Biochemist: The target is a YugN-like family protein from Paenibacillus, possibly just one domain of it: MIIETKGFKGLKSDLAHLDEVTTKLGFVRGQWEYTRATYDLKMEDPTTKSDYYLRVNTRAESGKLESPYAILYIEEAYIGRATFPHGLDYESPIPDAILNKAKQKLSQLQQLLA

The starting design is a 69-residue minibinder: GLEDAFKEYPEYARIYDRGLRLMRRRYGHASPNELARQFRRFLIRNGITSYDVDIEMIFEVVRQVRAAQ

Modelled complex:
């Protein structure tokens, strides 16, 4: 499920700052390829007894991801349901509590990047 | 969750346990992002290459290594 937030897509940061603020908010940078980095946040839902991951895709505008000074921009954010070992399910409905938590985290991230 | 899945998929559990011991030994004081990076490299070397599959184990190993501090 793609999460659209006003003013979030296209925000820029250097890698060091983005790592700092995402780590503060509980994200982990789990994927690293050439010019793309993905930041993930685990969200647990006791009602459905499922885990959900908020995934924020970024891409280098300039520099290489080996450099803390590389400039990354936000591409999109989306939520998947954990189904280990079958991967993330992007088609299942997202509980309102999880959706609201995700929007709060993206707003906090947006504020820290502004 | 992941604990229940490991009961059904013992090969993942064995790989995970080996990786957890390695992360504690070599990267016990590393940042969450460095732990995630090193653990994912370990998973790839052990034939687990899908990032959608890896993410649950990555979050758990980061939690367990940092909880031991």
């Amino acid at each position: 499920m793609i999460i659209e937030t006003k003013g979030f897509k296209g925000l820029k940061s250097d890698l060091a700052h983005l790592d700092e603020v995402t780590t503060k908010l509980g994200f982990v940078r789990g994927q690293w390829e050439y010019t793309r980095a993905t930041y993930d946040l685990k969200m647990e839902d006791p009602t459905t007894k499922s885990d959900y991951y908020l995934r924020v895709n970024t891409r280098a505008e300039s520099g290489k991801l080996e450099s803390p000074y590389a400039i990354l921009y936000i591409e999109e954010a989306y939520i998947g349901r954990a189904t280990f070992p079958h991967g993330l399910d992007y088609e299942s409905p997202i509980p309102d509590a999880i959706l609201n938590k995700a929007k709060q985290k993206l707003s906090q991230l947006q504020q820290l990047l502004a | 969750g992941l604990e229940d899945a490991f009961k059904e998929y013992p090969e993942y559990a064995r790989i995970y346990d080996r990786g957890l011991r390695l992360m504690r030994r070599r990267y016990g004081h590393a940042s969450p992002n460095e732990l995630a990076r090193q653990f994912r490299r370990f998973l790839i070397r052990n034939g687990i290459t899908s990032y959608d599959v890896d993410i649950e184990m990555i979050f758990e190993v980061v939690r367990q290594v940092r909880a031991a501090q």

How does it sit?

Structural biologist: Binder helix 4 lies across the target's strands, with Tyr51, Asp52, Ile55, Glu56 and Phe59 facing them. The binder's Leu2, Ala5, Phe6, Tyr9, Tyr12, Val53 and Met57 gather around a target loop carrying Phe84 and Pro85, while its Asn33, on helix 3, reaches target Arg29. All structures here are computed, and the binding outcomes are predictions drawn from them, not measurements.

Biochemist: Binder Asn33 rests against target Arg29 and hydrogen-bonds to its backbone. Is binding lower or higher after N33H?

Structural biologist: Lower, by prediction. Histidine keeps that bond and adds others to target Asp19, Thr22 and Thr23, while binder Tyr51 stops packing against target Asp40. The bulkier ring may shift the fit, so extra contacts need not help.

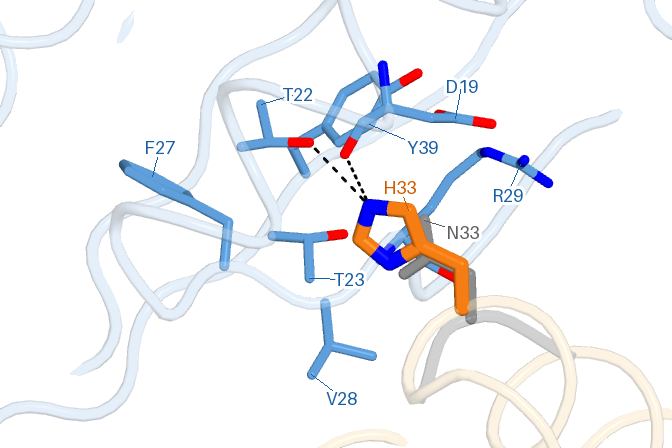
N33H near target Asp19, Thr22, Thr23 and Arg29, with the old side chain gray, the new one orange and target residues blue. Dashes in these pictures mark polar contacts in a single prediction; the text goes by what most predictions agree on, which may be fewer bonds.

Biochemist: Binder Glu56 touches target Tyr53, Ala82 and Phe84, bonds to the Phe84 backbone, and sits near the like-charged target Asp51. Should I worry about E56D?

Structural biologist: Yes, predicted binding worsens sharply, and no reliable complex emerges. Aspartate keeps the charge on a shorter chain, probably giving up both packing and reach.

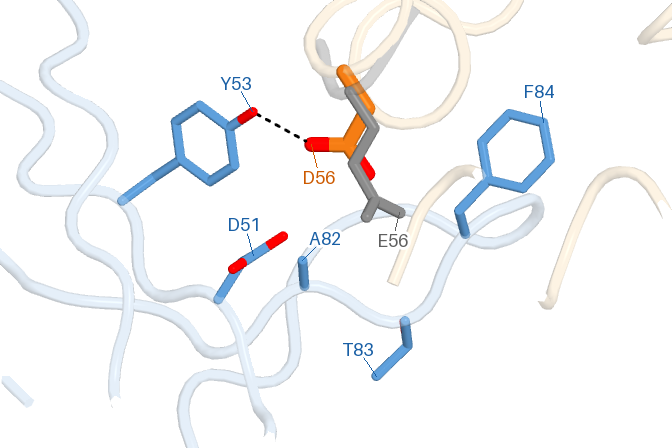
E56D beside target Asp51, Tyr53, Ala82 and Phe84.

Biochemist: Binder Tyr51 meets target Gly30, Gln31, Asp40 and Arg55, with hydrogen bonds to Asp40 and the Gly30 backbone. Which way does Y51Q push binding?

Structural biologist: Nowhere; the prediction stays about level. Glutamine only grazes target Arg55, and binder Tyr9 gains a hydrogen bond to target His86. The ring seems less necessary than its contacts suggest. The starting sequence remains our working design.

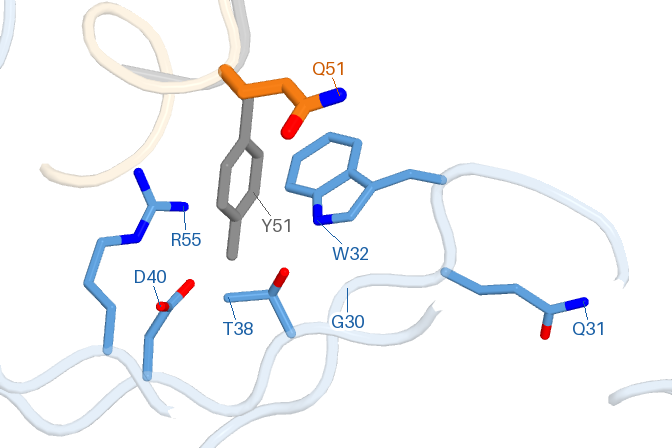
Y51Q among target Gly30, Gln31, Asp40 and Arg55.

Biochemist: Binder Tyr9, in a loop, leans on target Pro85. Does Y9R make it bind better?

Structural biologist: No, it is predicted to bind worse. Arginine still touches Pro85 and binder Glu8 picks up target Pro85 and His86, but binder Tyr51 loses its bond to target Asp40. A flat aromatic ring probably suits proline better than a flexible, charged chain.

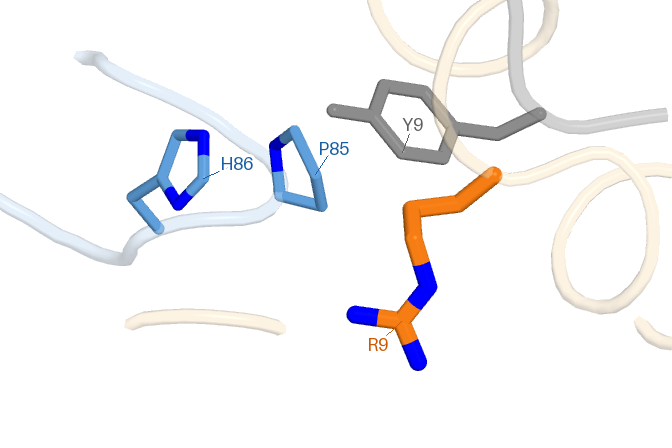
Y9R next to target Pro85 and His86.

Biochemist: Binder Glu56 sits against target Tyr53, Ala82 and Phe84, while binder Gln64 has no lasting contact. Is binding lower or higher with E56Q+Q64R?

Structural biologist: Lower in the model. Gln56 keeps the Phe84 backbone bond and adds target Gly87 and Leu88, though binder Ile55 loses Leu88. Arg64 stays clear of the target. Removing the charge at 56 isn't enough in this pairing, but I can't divide the blame.

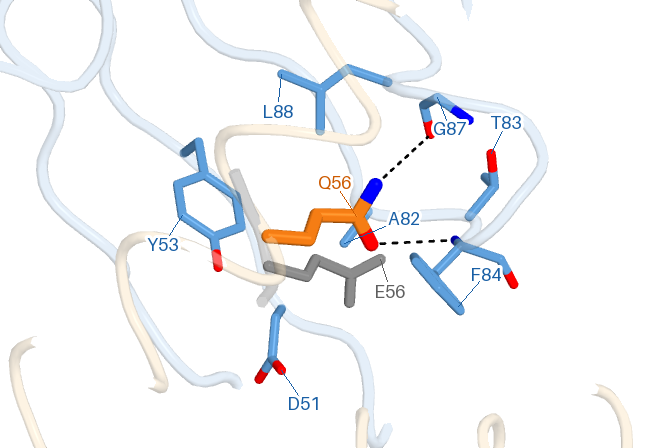
E56Q with target Tyr53, Ala82, Phe84, Gly87 and Leu88.

Biochemist: Y9F+N33R changes the binder residues touching target Pro85 and Arg29, respectively. Could that wreck binding?

Structural biologist: Yes, the predicted drop is large, with no dependable placement. Phenylalanine only removes a hydroxyl, whereas arginine brings bulk and positive charge toward target Arg29. I suspect the latter, though neither swap appears alone.

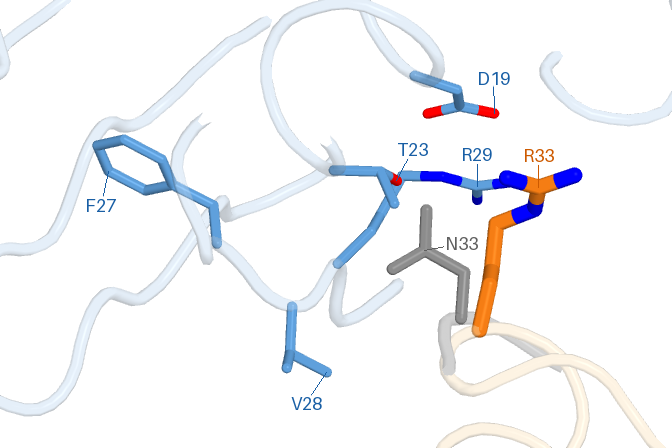
N33R near target Asp19, Thr23 and Arg29.

Biochemist: Binder Tyr12 contacts target Phe84 and Pro85, and binder Arg40 just brushes target Gly30. In which direction does Y12F+R40S move things?

Structural biologist: Downward, for modelled binding. Phe12 keeps both partners, Ser40 has no steady contact, and binder Arg37 now touches target Trp32. Those changes don't explain the decline.

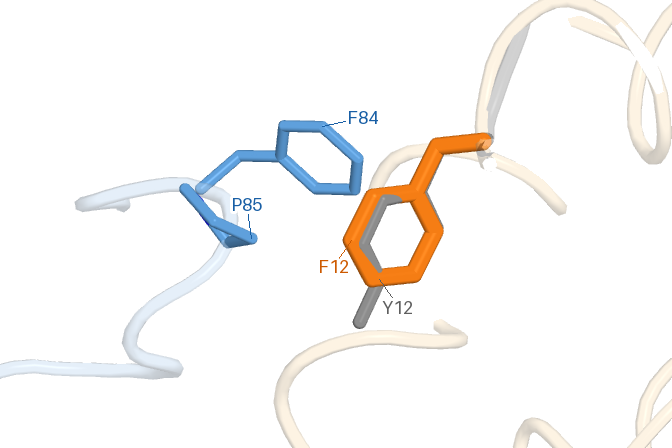
Y12F against target Phe84 and Pro85.

Biochemist: Again, binder Glu56 lies against target Tyr53, Ala82 and Phe84, and Gln64 has no steady partner. Does E56M+Q64R improve binding?

Structural biologist: Yes, predicted binding goes up, and this becomes the working design. Met56 gives up the backbone bond but packs against target Tyr53, Ala82, Thr83, Phe84 and Gly87, while Arg64 makes no stable contact. The glutamine variant also carried Arg64, so methionine accounts for the difference between them. A long, nonpolar chain probably suits this largely hydrophobic site, and brings no charge near target Asp51.

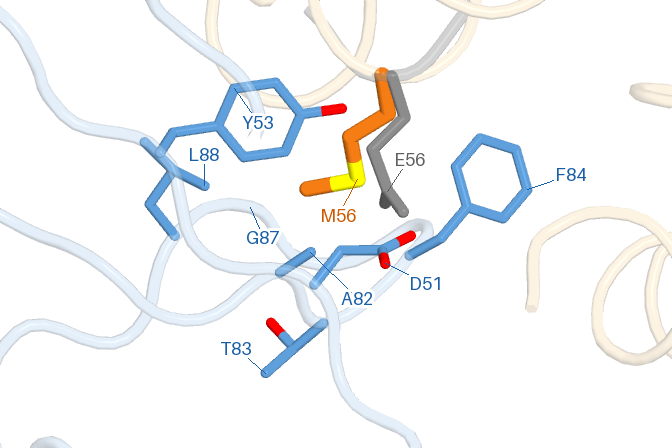
E56M among target Tyr53, Ala82, Thr83, Phe84 and Gly87.

Biochemist: Binder Asn33 bonds to the target's Arg29 backbone, and binder Ala36 skims target Val28 and Arg29. Lower or higher after N33E+A36G?

Structural biologist: Lower, the prediction says. Glu33 bonds to target Thr23 instead, and Gly36 has no steady contact. Losing the backbone bond could matter, as could glycine's tendency to loosen a helix.

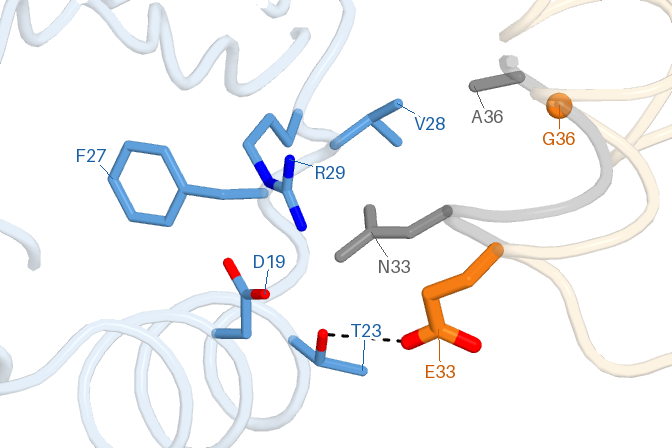
N33E+A36G near target Thr23, Val28 and Arg29.

Biochemist: Binder Phe59 sits among target Val28, Asp40, Leu41, Lys42 and Tyr53. Is F59W cause for concern?

Structural biologist: Yes, binding is expected to weaken. Tryptophan keeps those partners except Asp40. Elsewhere, binder Arg37 gains a salt bridge to target Glu66, Tyr51 rearranges its contacts, and Val53 leaves target Pro85. The larger ring may be nudging the binder out of position.

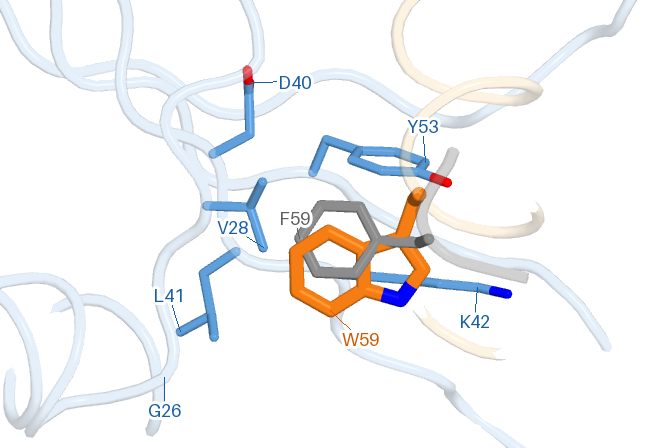
F59W among target Val28, Asp40, Leu41, Lys42 and Tyr53.

Biochemist: Binder Met57 presses against target Phe84. Where does M57I send binding?

Structural biologist: Down, as computed. Isoleucine still touches Phe84, so the contacts offer no clear cause. Its stiffer, branched chain may mould around the ring less well.

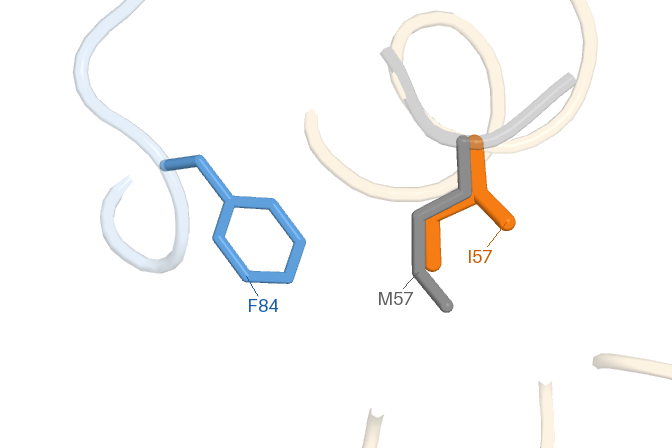
M57I beside target Phe84.

Biochemist: Binder Val62, on helix 4, has no regular contact with the target. Does V62N make it bind better?

Structural biologist: Yes, predicted binding improves, so the working design takes Asn62. It only just reaches target Val28, which hardly explains the gain. Perhaps a polar side chain is more comfortable at the rim of the interface.

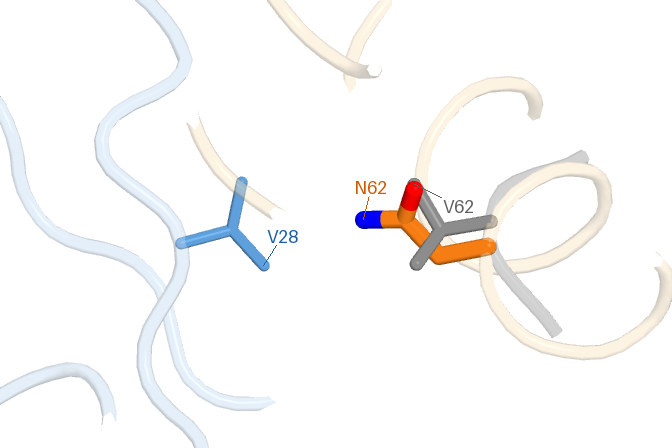
V62N near target Val28.

Biochemist: Back to binder Phe59, nestled against target Val28, Leu41, Lys42 and Tyr53. Is binding lower or higher with F59K?

Structural biologist: Far lower in the prediction, which finds no convincing pose. Lysine removes the aromatic surface and would put positive charge near target Lys42. Together with the tryptophan result, that suggests the site wants a nonpolar ring of phenylalanine's size.

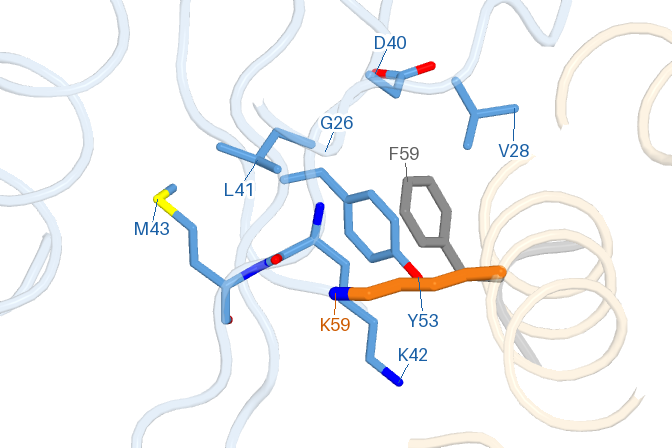
F59K laid onto the earlier design's pose, with target Val28, Leu41, Lys42 and Tyr53.

Biochemist: Binder Asp52 forms a salt bridge with target Arg55, touches target Gly87 and Leu88, and bonds to the Leu88 backbone. Should D52Q worry me?

Structural biologist: Yes, modelled binding falls steeply, and the binder's position becomes uncertain. Neutral glutamine can't form the salt bridge, and its extra length may spoil the backbone bond too.

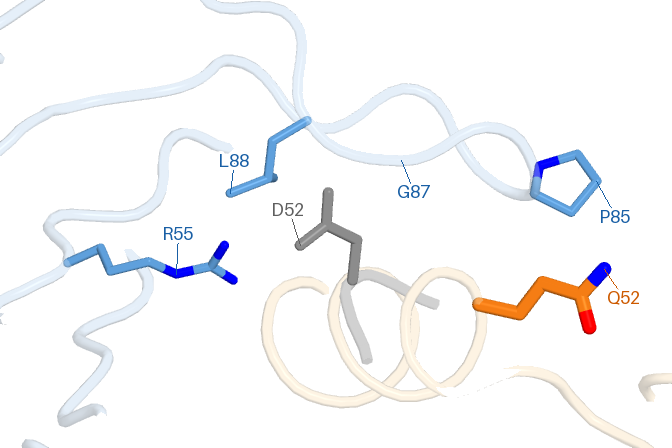
D52Q laid onto the earlier design's pose, with target Arg55, Gly87 and Leu88.

Biochemist: Binder Asn33 holds the target's Arg29 backbone, and binder Met56 lies against target Tyr53, Ala82, Phe84 and Gly87. Which way does N33W+M56V push binding?

Structural biologist: Strongly downward by prediction, without a trustworthy complex. Tryptophan may crowd its site, and valine is probably too short to fill methionine's place. Either or both could be responsible.

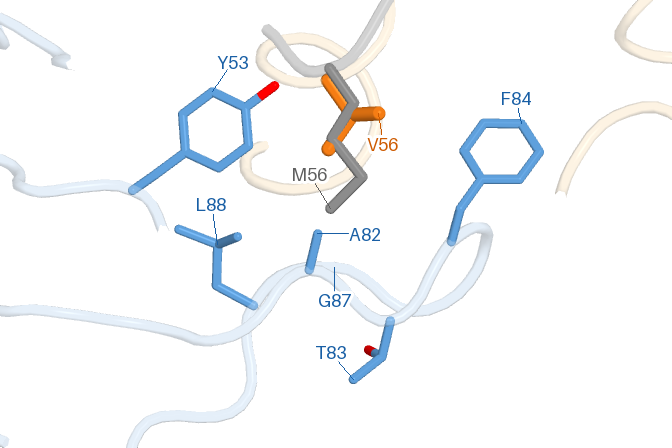
M56V with target Tyr53, Ala82, Phe84 and Gly87.

Biochemist: With binder Asn33 on target Arg29 and binder Ile58 grazing target Val28, does N33S+I58W help?

Structural biologist: No, binding is predicted to be much worse, and no arrangement is well supported. Serine may fall short of the Arg29 backbone, while tryptophan may be too bulky near Val28. The pair doesn't tell us which matters.

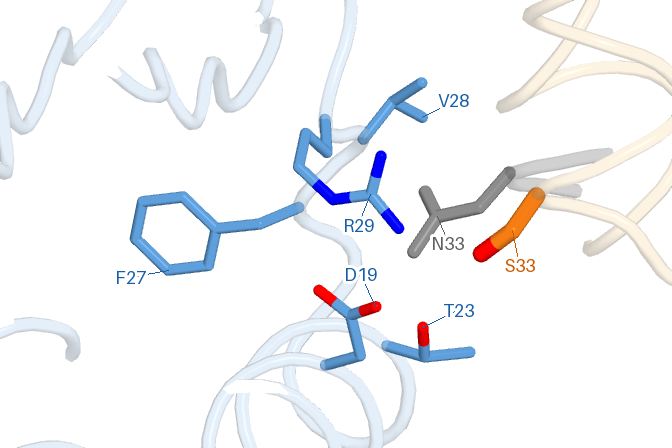
N33S laid onto the earlier design's pose, near target Thr23, Val28 and Arg29.

Biochemist: Binder Met57 still rests on target Phe84. Lower or higher after M57H?

Structural biologist: Much lower, as modelled, with no credible docking. A rigid, polar ring likely fits poorly in the hydrophobic cluster around Phe84. Since isoleucine also fell short, shape seems to count along with hydrophobicity.

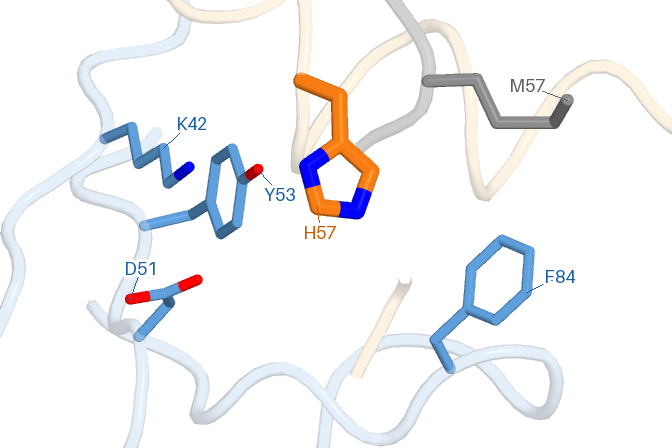
M57H laid onto the earlier design's pose, with target Lys42, Asp51, Tyr53 and Phe84.

Biochemist: Which design comes out best overall?

Structural biologist: The one carrying E56M+V62N+Q64R, predicted to bind far better than the start, with a confidently modelled interface. Its sequence is: GLEDAFKEYPEYARIYDRGLRLMRRRYGHASPNELARQFRRFLIRNGITSYDVDIMMIFEVNRRVRAAQ

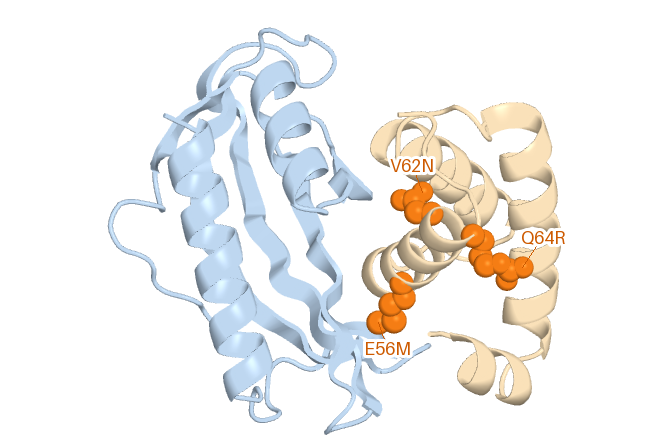
The whole final complex, with the target pale blue, the binder pale orange and side chains that differ from the start as orange spheres.

Biochemist: So what does this target want from a binder?

Structural biologist: The predictions favor a nonpolar cradle for target Phe84 and Pro85, formed by the binder's Leu2, Ala5, Phe6, Tyr9, Tyr12, Val53 and Met57. Within it, they prefer tyrosine to arginine at 9, and flexible methionine to isoleucine or histidine at 57.

Along binder helix 4, they favor Asp52 to pair with target Arg55, a long hydrophobic Met56 against target Tyr53 and Ala82, and Phe59 between target Val28 and Tyr53. Binder position 51 tolerates glutamine, and asparagine beats valine at 62 for unclear reasons. The value of Arg64 alone is unknown.

On binder helix 3, they favor keeping Asn33 for the target's Arg29 backbone. Every variant replacing it fares worse, although only histidine appears alone.

Above all, the models argue against neutralizing binder position 52, shortening 56, putting a polar ring at 57, or adding positive charge at 59, where extra bulk also costs something. They reward side chains that seem to fit their sites more than those that simply add contacts.